Student: The target is a KEOPS complex subunit from a Candidatus Bathyarchaeota archaeon.

Target sequence: MIGEAYSVIKVDLGRVEVNRIVYEVLKPEARSLPSRRVEGIVGLDENGVVVLEIRASDTIALRAAVNSYMRLLKAVKSALDVVYIYP

Starting nanobody sequence: QVQLQESGGGLVQAGGSLRLSCTYSGQTSRFFTVGWFRQAPGKERETVATINVGTGLIQYADAVKGRFTISRDNAKDTVYLEMNSLKPEDTAVYYCASGRGPGSVDGADNWGQGTQVTVSS

This is the structural model for those sequences.
């Protein structure tokens, strides 16, 4: 059965408060994915881990969306490392 | 299709706790979301909490954050709503529903019959 391509990304930086910051940054970006080929939903799970659900019409669109989110996650993590002294 | 059945409703005093259960059966998918919704007399049905039973993604209505907890037990095909610090304004018929996407009655395709929760002052 050909279906939607999908990916689930879970992000846990070890503290719920930090994870909530990641969630808040990702939430508007998921809403701003303007392609009709891509749908992104972000939330937290029962343990406070960030969950990003991405569905796309094809694997090319999915890969592009995943790469876009991974670049954003790297930027957010880098900013958090500067603000919070990291051992 | 998916069938859902709620249980656990009842009468409780303000400040008390209840746990609702929603058992589901039938065809499911990786993006299968189960939600709790409620309708008080004379009011529109509103979303309370949702969980994607595949990914664990959870959403809460602002009115219940910190007081209610949604959880899942995939071995039993069951979703729970733990309701703590109950207030008289939580009185409603609570419905379990399923569909794609969180937090909206517009996304819910299958509904249970409802279970009454009454919180006395």
């Amino acid at each position: 059965m050909i279906g939607e391509a999908y990916s689930v990304i879970k992000v846990d930086l070890g503290r719920v408060e930090v994870n909530r910051i990641v969630y808040e940054v990702l939430k508007p970006e998921a809403r701003s994915l303007p392609s009709r080929r891509v749908e992104g939903i972000v939330g937290l799970d029962e343990n406070g881990v960030v969950v990003l659900e991405i569905r796309a019409s094809d694997t090319i669109a999915l890969r592009a969306a995943v790469n876009s989110y991974m670049r954003l996650l790297k930027a957010v993590k880098s900013a958090l490392d500067v603000v919070y002294i990291y051992p | 299709q998916v069938q859902l059945q709620e249980s656990g409703g009842g009468l409780v005093q303000a400040g008390g706790s209840l746990r609702l259960s929603c058992t589901y059966s039938g065809q499911t998918s990786r993006f299968f979301t189960v939600g709790w919704f409620r309708q008080a007399p004379g009011k529109e049905r509103e979303t309370v909490a949702t969980i994607n039973v595949g990914t664990g993604l959870i959403q809460y209505a602002d009115a219940v954050k910190g007081r209610f907890t949604i959880s899942r037990d995939n071995a039993k095909d069951t979703v729970y709503l733990e309701m703590n610090s109950l207030k008289p304004e939580d009185t409603a018929v609570y419905y379990c529903a399923s569909g794609r996407g969180p937090g909206s009655v517009d996304g819910a395709d299958n509904w249970g019959q409802g279970t009454q929760v009454t919180v006395s002052s």

Tutor: All structures and binding effects here are computed predictions, not measurements.

Student: The first round makes the binder edits Arg30Ser, Thr55Val, Gly101Phe and Pro102Gly. Arg30 rests against target Tyr6 and Pro102 against target Ile41, while Gly101 has no lasting contact. Thr55 meets target Val8 and Glu53, with a hydrogen bond to Glu53 and a backbone one to Lys10. What happens?

Tutor: Predicted binding is greatly reduced, so the starting design remains our reference for comparison. No reliable bound arrangement emerges, and the four effects cannot be separated.

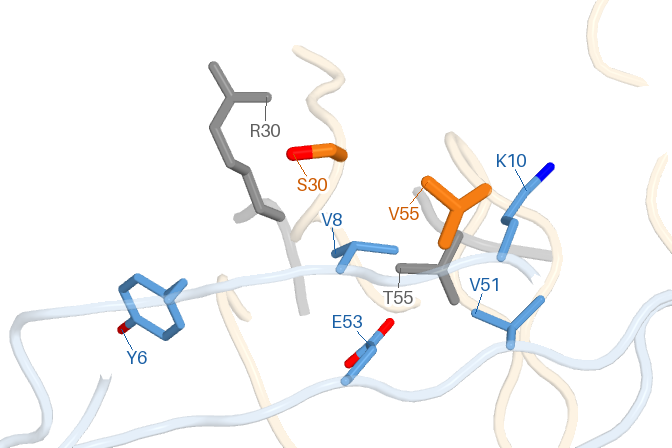
Thr55Val and Arg30Ser near target Tyr6, Val8 and Glu53, with old side chains gray, new ones orange and target residues blue. The close-ups each come from a single predicted structure, whose polar contacts are dashed; a bond that most other predictions lack is treated as absent in the text.

Student: What about only Thr55Val and Gly101Phe, changing the hydrogen-bonding threonine in CDR2 and the unengaged glycine in CDR3?

Tutor: The modelled interface deteriorates sharply, and the binder's placement is again uncertain. Valine resembles threonine in shape but lacks its hydroxyl, so losing the bond to target Glu53 is one plausible cause.

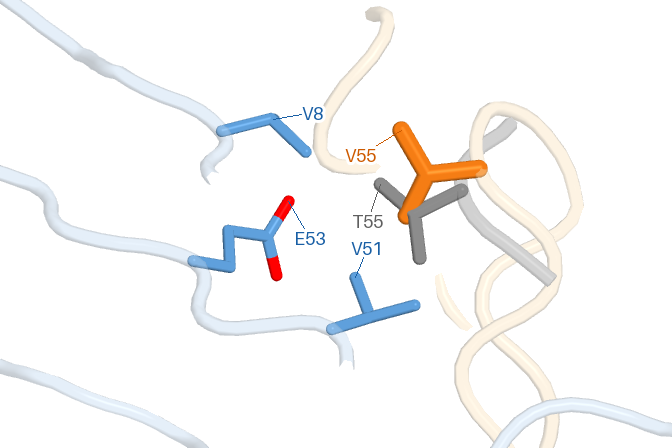
Thr55Val beside target Val8, Val51 and Glu53.

Student: Suppose Gly101Phe comes with Gly99Leu instead. Neither CDR3 glycine consistently touches the target.

Tutor: Predicted binding is essentially unchanged, and the reference stays. Phe101 reaches target Glu39 and Arg55, while Leu99 finds no partner. Added contact evidently need not bring a net gain.

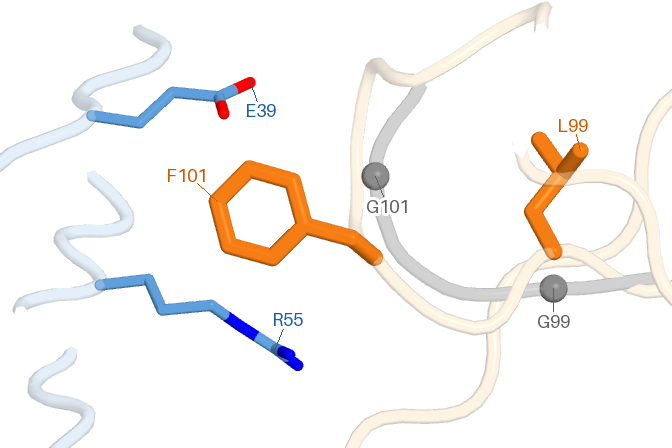
Gly101Phe and Gly99Leu with target Glu39 and Arg55, the old binder overlaid on the new pose.

Student: How do Asn52Val and Leu57Val fare in CDR2? Asn52 hydrogen-bonds to target Glu53, and Leu57 lies across target Ile41, Val42, Gly43, Val51 and Glu53.

Tutor: They are predicted to weaken binding severely, leaving no trustworthy model of the complex. A valine side chain cannot replace the amide's hydrogen bond, and it may be too short to cover the target's strands as leucine does.

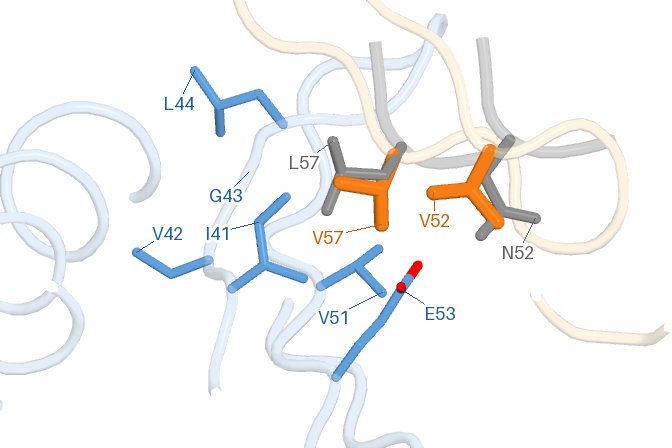
Leu57Val and Asn52Val with target Ile41, Gly43, Val51 and Glu53.

Student: This round pairs Gly101Phe with Pro102Gly, replacing the free glycine and the proline that leans on target Ile41.

Tutor: The pair is predicted to stabilize the complex and becomes the reference. Phe101 spreads over target Tyr6, Glu39, Ile41, Glu53 and Arg55, while Gly102 only grazes Ile41. The ring covered less with Pro102 present, so a more flexible loop probably lets it settle in. Even charged residues can cradle a ring, using the carbon portions of their side chains.

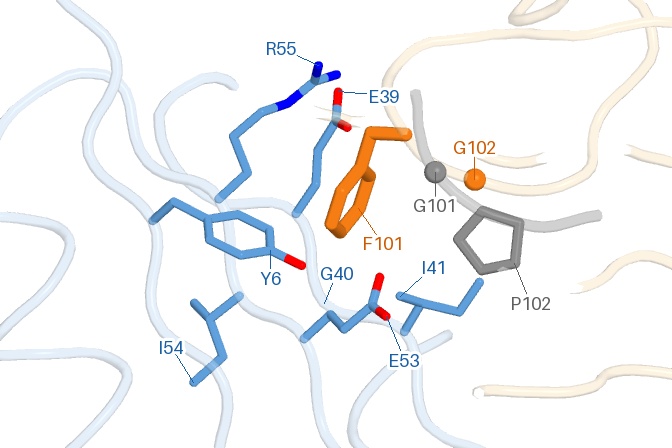
Gly101Phe and Pro102Gly with target Tyr6, Glu39, Ile41, Glu53 and Arg55, the old binder overlaid on the new pose.

Student: Next come Arg30Ser and Phe31Met in CDR1, with Gly99Leu and Ser104Gly in CDR3. Of these positions, only Phe31 now has a steady contact, with target Tyr6.

Tutor: Predicted binding is improved, and all four edits join the reference. Met31 keeps the contact with target Tyr6, the other three remain unengaged, and binder Phe101 additionally reaches target Ile54. The loops may settle more favorably, but no single edit can take the credit.

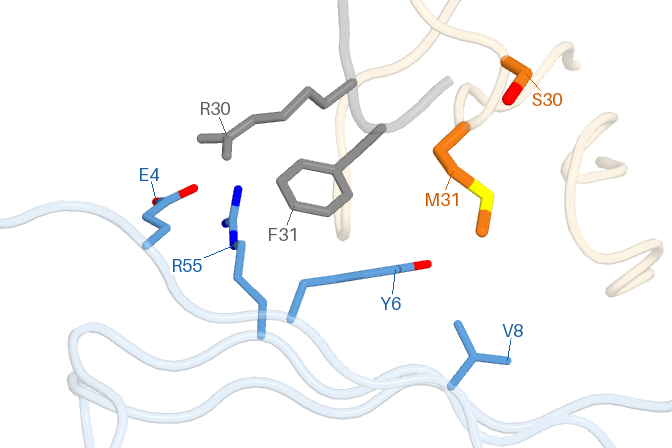
Phe31Met and Arg30Ser with target Glu4, Tyr6, Val8 and Arg55.

Student: What does Asn52Ala do alone? The asparagine both presses against target Glu53 and hydrogen-bonds to it.

Tutor: It is predicted to impair binding greatly. Ala52 hardly reaches that glutamate, and the hydrogen bond is gone. This isolates the value of Asn52, whose amide probably gives the carboxylate a needed partner as the binder displaces water.

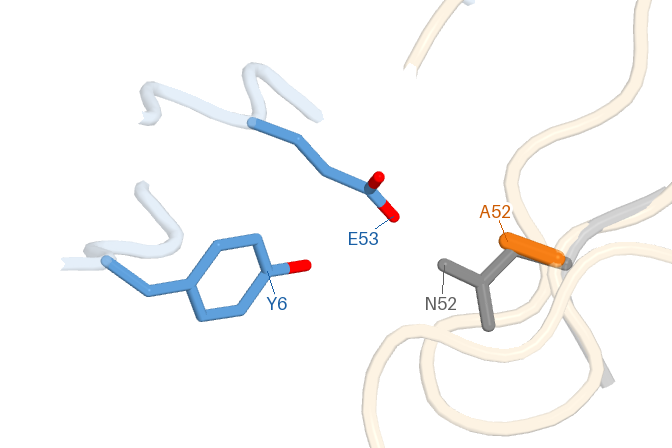
Asn52Ala beside target Tyr6 and Glu53.

Student: Consider Asn52Thr, Leu57Phe, Phe101Trp and Gly102Asp. These alter the partner of target Glu53, the leucine over target Gly43, the ring between target Tyr6 and Ile41, and the glycine next to that ring.

Tutor: The modelled interface deteriorates badly, with no dependable placement. The larger rings may not fit, threonine may fall short of target Glu53, and aspartate brings negative charge toward an acidic patch. Any of these could contribute.

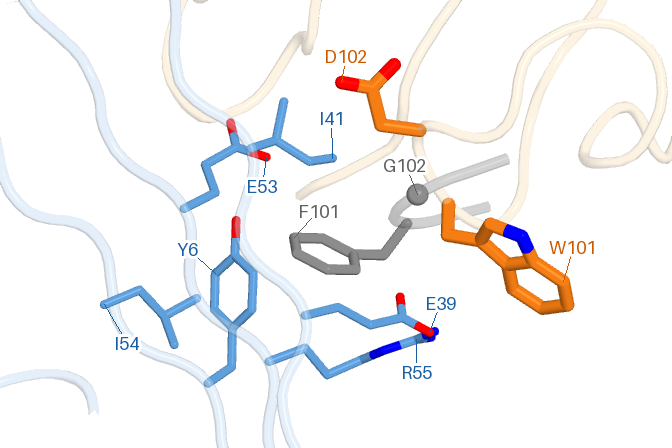
Phe101Trp and Gly102Asp with target Tyr6, Glu39, Ile41 and Glu53, the variant overlaid on the earlier pose.

Student: And Gly56Tyr with Gln59Tyr in CDR2? Gly56 just brushes target Leu44, Asp45 and Glu46, and Gln59 skims target Ile41 and Val42.

Tutor: Together they are predicted to destabilize the complex strongly, and no clear binding arrangement remains. Light contact does not guarantee spare room. The tyrosines may crowd the target, or the loop may need a backbone shape that glycine adopts more easily.

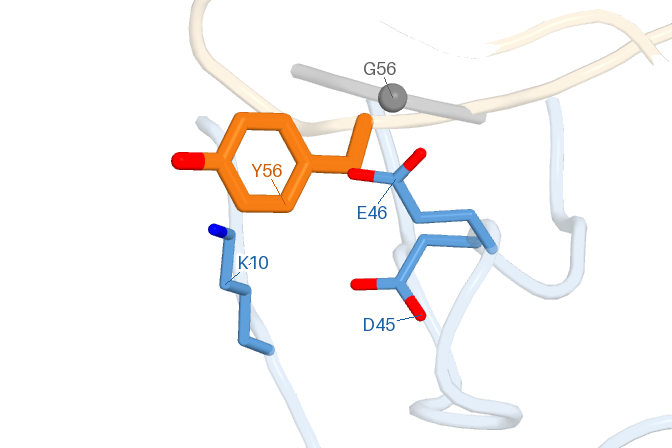
Gly56Tyr near target Lys10, Asp45 and Glu46.

Student: What about Phe101Val by itself? The ring currently touches target Tyr6, Glu39, Ile41, Glu53, Ile54 and Arg55.

Tutor: Predicted binding is reduced. Val101 retains only target Tyr6. Being hydrophobic seems insufficient here, probably because a short, branched side chain cannot span neighboring strands as a broad ring can.

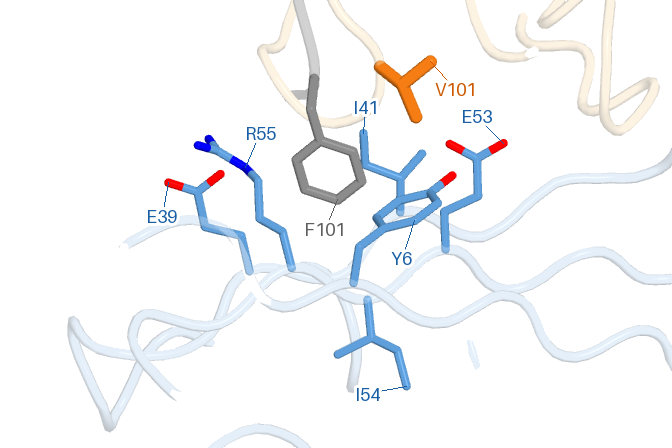
Phe101Val with target Tyr6, Glu39, Ile41, Glu53, Ile54 and Arg55.

Student: Another round combines Gly56Asp, Leu57Tyr, Ile58Lys and Phe101Asn. Ile58 shares a backbone-to-backbone hydrogen bond with target Leu44 and rests on target Asp45 and Glu46, which Gly56 grazes. Leu57 and Phe101 both meet target Ile41 and Glu53.

Tutor: This set is predicted to weaken binding drastically, and the new contacts cannot be assigned. Asparagine gives up the ring's nonpolar surface, and Asp56 may be repelled by the target's nearby acids, though the individual effects are unresolved.

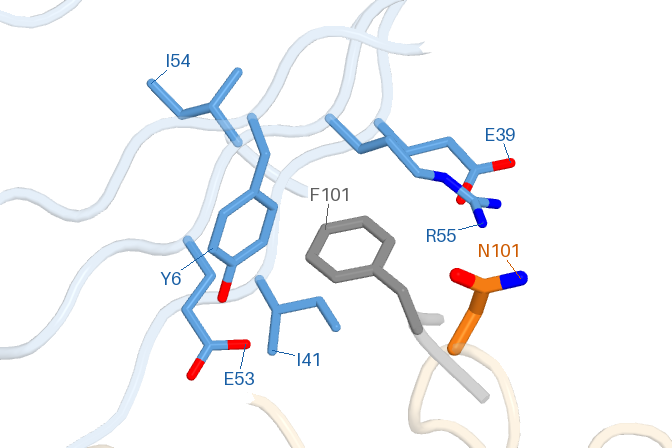
Phe101Asn with target Tyr6, Ile41, Glu53 and Arg55, the variant overlaid on the earlier pose.

Student: How about Gly56Tyr with Ile58Leu, both facing that stretch from target Leu44 to Glu46?

Tutor: Predicted binding is much reduced. Tyr56 makes only glancing contact with target Lys10, Leu44 and Asp45. Leu58 keeps target Glu46 but loses Asp45 and the backbone bond to Leu44. Since leucine has the same backbone groups as isoleucine, the loop has probably shifted, through either edit or both.

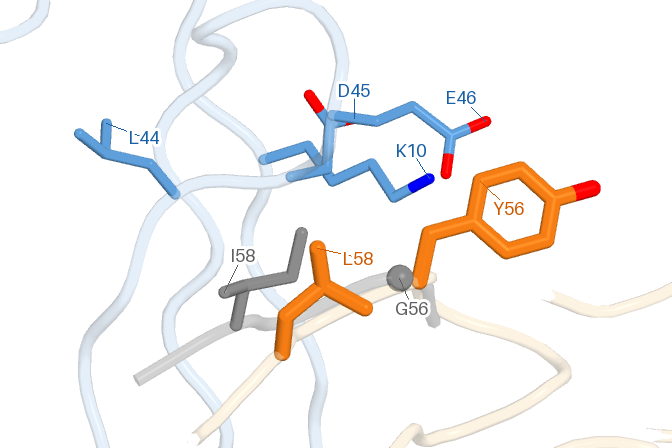
Ile58Leu and Gly56Tyr with target Lys10, Leu44, Asp45 and Glu46.

Student: Now take Thr55Ile and Gly102Asn. Thr55 touches target Val8 and bonds to target Lys10 and Glu53, while Gly102 lightly meets target Ile41.

Tutor: The modelled interface deteriorates. Ile55 lies against target Val8, Val51 and Glu53 but makes neither hydrogen bond, and Asn102 merely brushes target Glu39. Binder Leu57 also loses target Glu53, and binder Phe101 loses target Ile54. Extra nonpolar contact apparently fails to offset these losses.

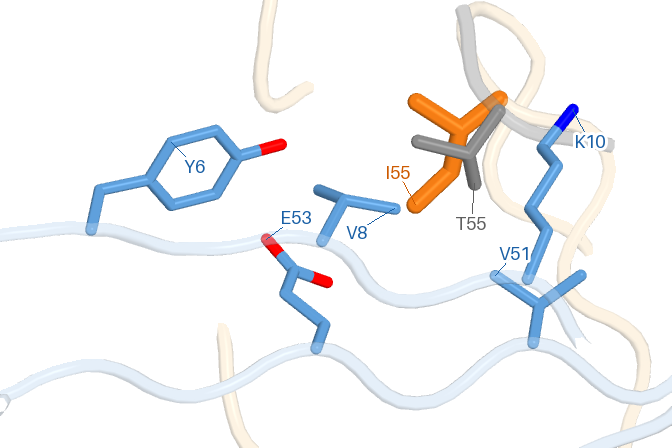
Thr55Ile with target Val8, Lys10, Val51 and Glu53.

Student: What happens with Gly54Arg, at a CDR2 position with no persistent target contact?

Tutor: It is predicted to strengthen binding and enters the reference. Arg54 has no persistent contact either, so the contacts do not explain the gain. Longer-range attraction to the target's acidic residues or a steadier loop is possible, but speculative.

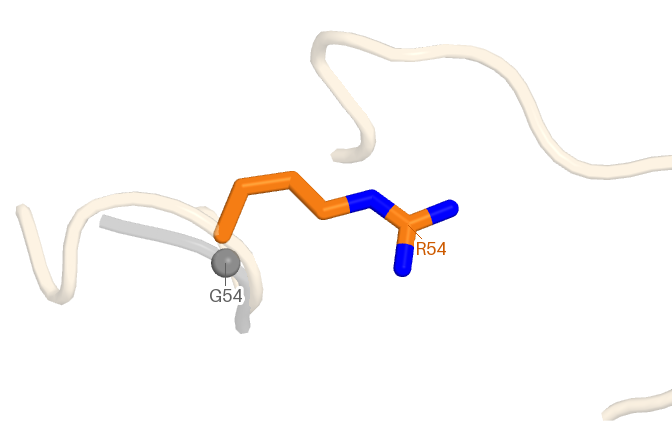
Gly54Arg, with no target residue near enough to be drawn.

Student: Suppose we make Met31Phe, Leu99Ala, Phe101Gly and Gly104Ser. Met31 now meets target Tyr6, Val8 and Glu53, and the patch under Phe101 also includes target Gly40. The other two lack steady contacts.

Tutor: These edits are predicted to impair binding severely. Phe31 keeps the methionine's partners and adds target Arg55, but Gly101 scarcely touches that arginine and loses everything else. Binder Asn52 also stops pressing against target Glu53. Removing the ring at 101 is the likeliest cause, consistent with Phe101Val.

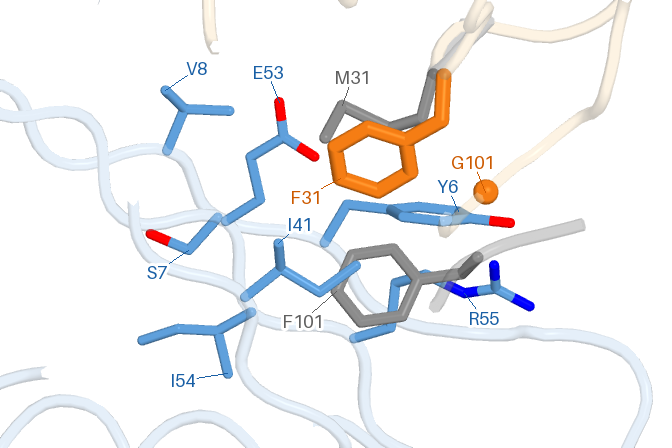
Phe101Gly and Met31Phe with target Tyr6, Val8, Ile41, Glu53 and Arg55.

Student: What about Thr55Val with Gly107Glu? Thr55 still bonds to target Lys10 and Glu53, and Gly107 in CDR3 has no regular partner.

Tutor: The pair is predicted to destabilize the complex. Val55 touches target Val8 and Val51 and keeps the backbone bond to Lys10, but loses the bond to Glu53. Binder Phe101 also loses target Ile54. Glu107 stays unengaged, which points toward the missing hydroxyl.

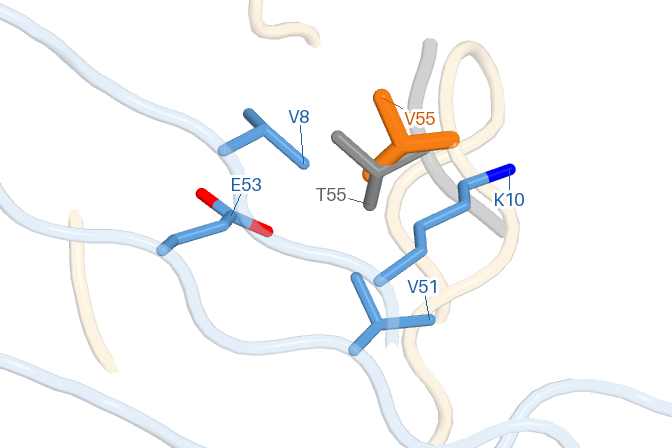
Thr55Val with target Val8, Lys10, Val51 and Glu53.

Student: And if Thr55Val comes with Val105Ala, at another CDR3 position without a steady contact?

Tutor: Predicted binding is again reduced. Val55 contacts target Val8, Val51 and Glu53 and retains the Lys10 bond, while Ala105 stays free. Binder Met31 loses target Val8 and Glu53. Both rounds lack the hydrogen bond from position 55 to that glutamate, suggesting that simply touching it is no substitute.

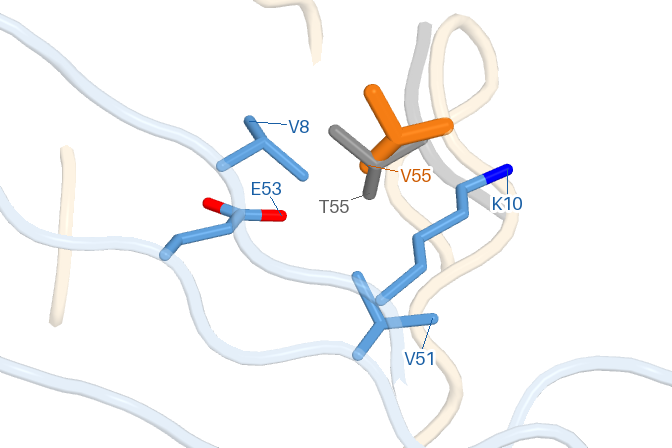
Thr55Val among target Val8, Lys10, Val51 and Glu53.

Student: How do Asn52Asp and Leu57Gly fare? They replace the amide bonded to target Glu53 and the leucine covering target Ile41 through Gly43, Val51 and Glu53.

Tutor: The modelled interface deteriorates greatly, with no convincing bound position. Aspartate would set a negative charge beside the target's glutamate, and glycine would leave the leucine's patch bare. Both are plausible causes.

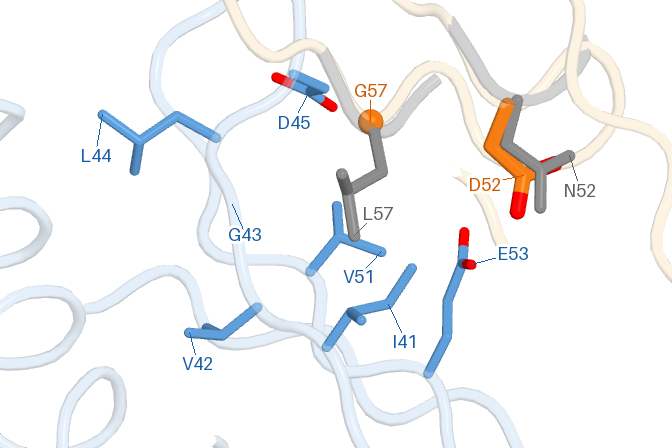
Leu57Gly and Asn52Asp with target Ile41, Gly43, Val51 and Glu53, the variant overlaid on the earlier pose.

Student: What of Thr55Val, Leu57Trp, Arg100Glu and Phe101Asp? Arg100 in CDR3 has no lasting contact, while the other three all touch target Glu53 and its neighbors.

Tutor: They are predicted to weaken binding sharply, and the binder cannot be placed reliably. The new acids may repel target Glu39 and Glu53, tryptophan may be too bulky, and both the hydroxyl at 55 and the ring at 101 are gone.

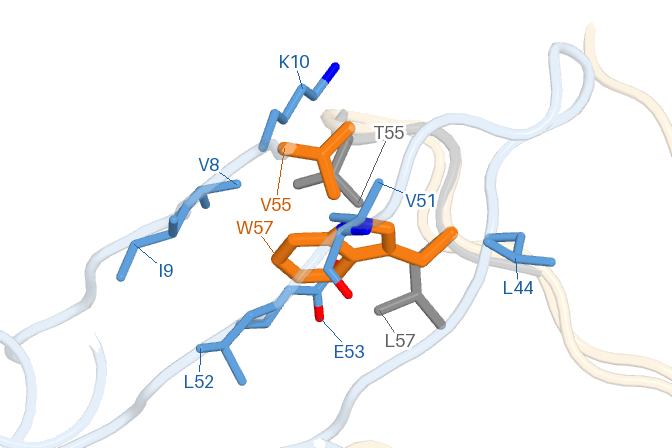
Leu57Trp and Thr55Val with target Val8, Lys10, Leu44, Val51 and Glu53, the variant overlaid on the earlier pose.

Student: Which design comes out best overall?

Tutor: The reference carrying Arg30Ser, Phe31Met, Gly54Arg, Gly99Leu, Gly101Phe, Pro102Gly and Ser104Gly. Its predicted binding is greatly improved over the start, and its interface is modelled with confidence.

Final sequence: QVQLQESGGGLVQAGGSLRLSCTYSGQTSSMFTVGWFRQAPGKERETVATINVRTGLIQYADAVKGRFTISRDNAKDTVYLEMNSLKPEDTAVYYCASLRFGGGVDGADNWGQGTQVTVSS

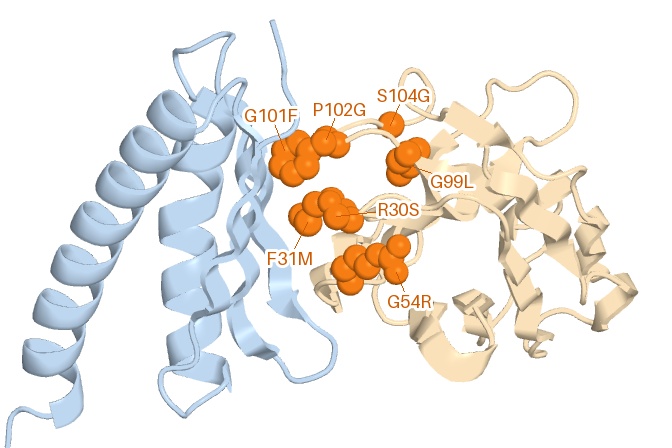
The whole final complex, with the target pale blue, the binder pale orange and side chains that differ from the start as orange spheres.

Student: So what does this target want from a binder?

Tutor: The predictions favor nonpolar cover for its strands, together with hydrogen-bond donors for its Glu53. In the binder, Asn52 and Thr55 supply those donors through an amide and a hydroxyl. Leu57 provides a medium-sized hydrophobic side chain over target Gly43 and Val51, and Phe101 lays a ring between target Tyr6, Ile41 and Arg55, apparently helped by a flexible Gly102.

Around them, binder Met31 covers target Tyr6 and Val8, binder Ile58 pairs its backbone with target Leu44, and framework Arg72 forms a salt bridge with target Glu46. Binder Arg54 is favored too, for reasons the contacts leave open.

The predictions argue against removing either donor or shrinking the ring at 101. They also disfavor resizing Leu57, putting bulk at Gly56 and adding acids near the target's glutamates, although these warnings, like the case for Thr55, rest on combined edits.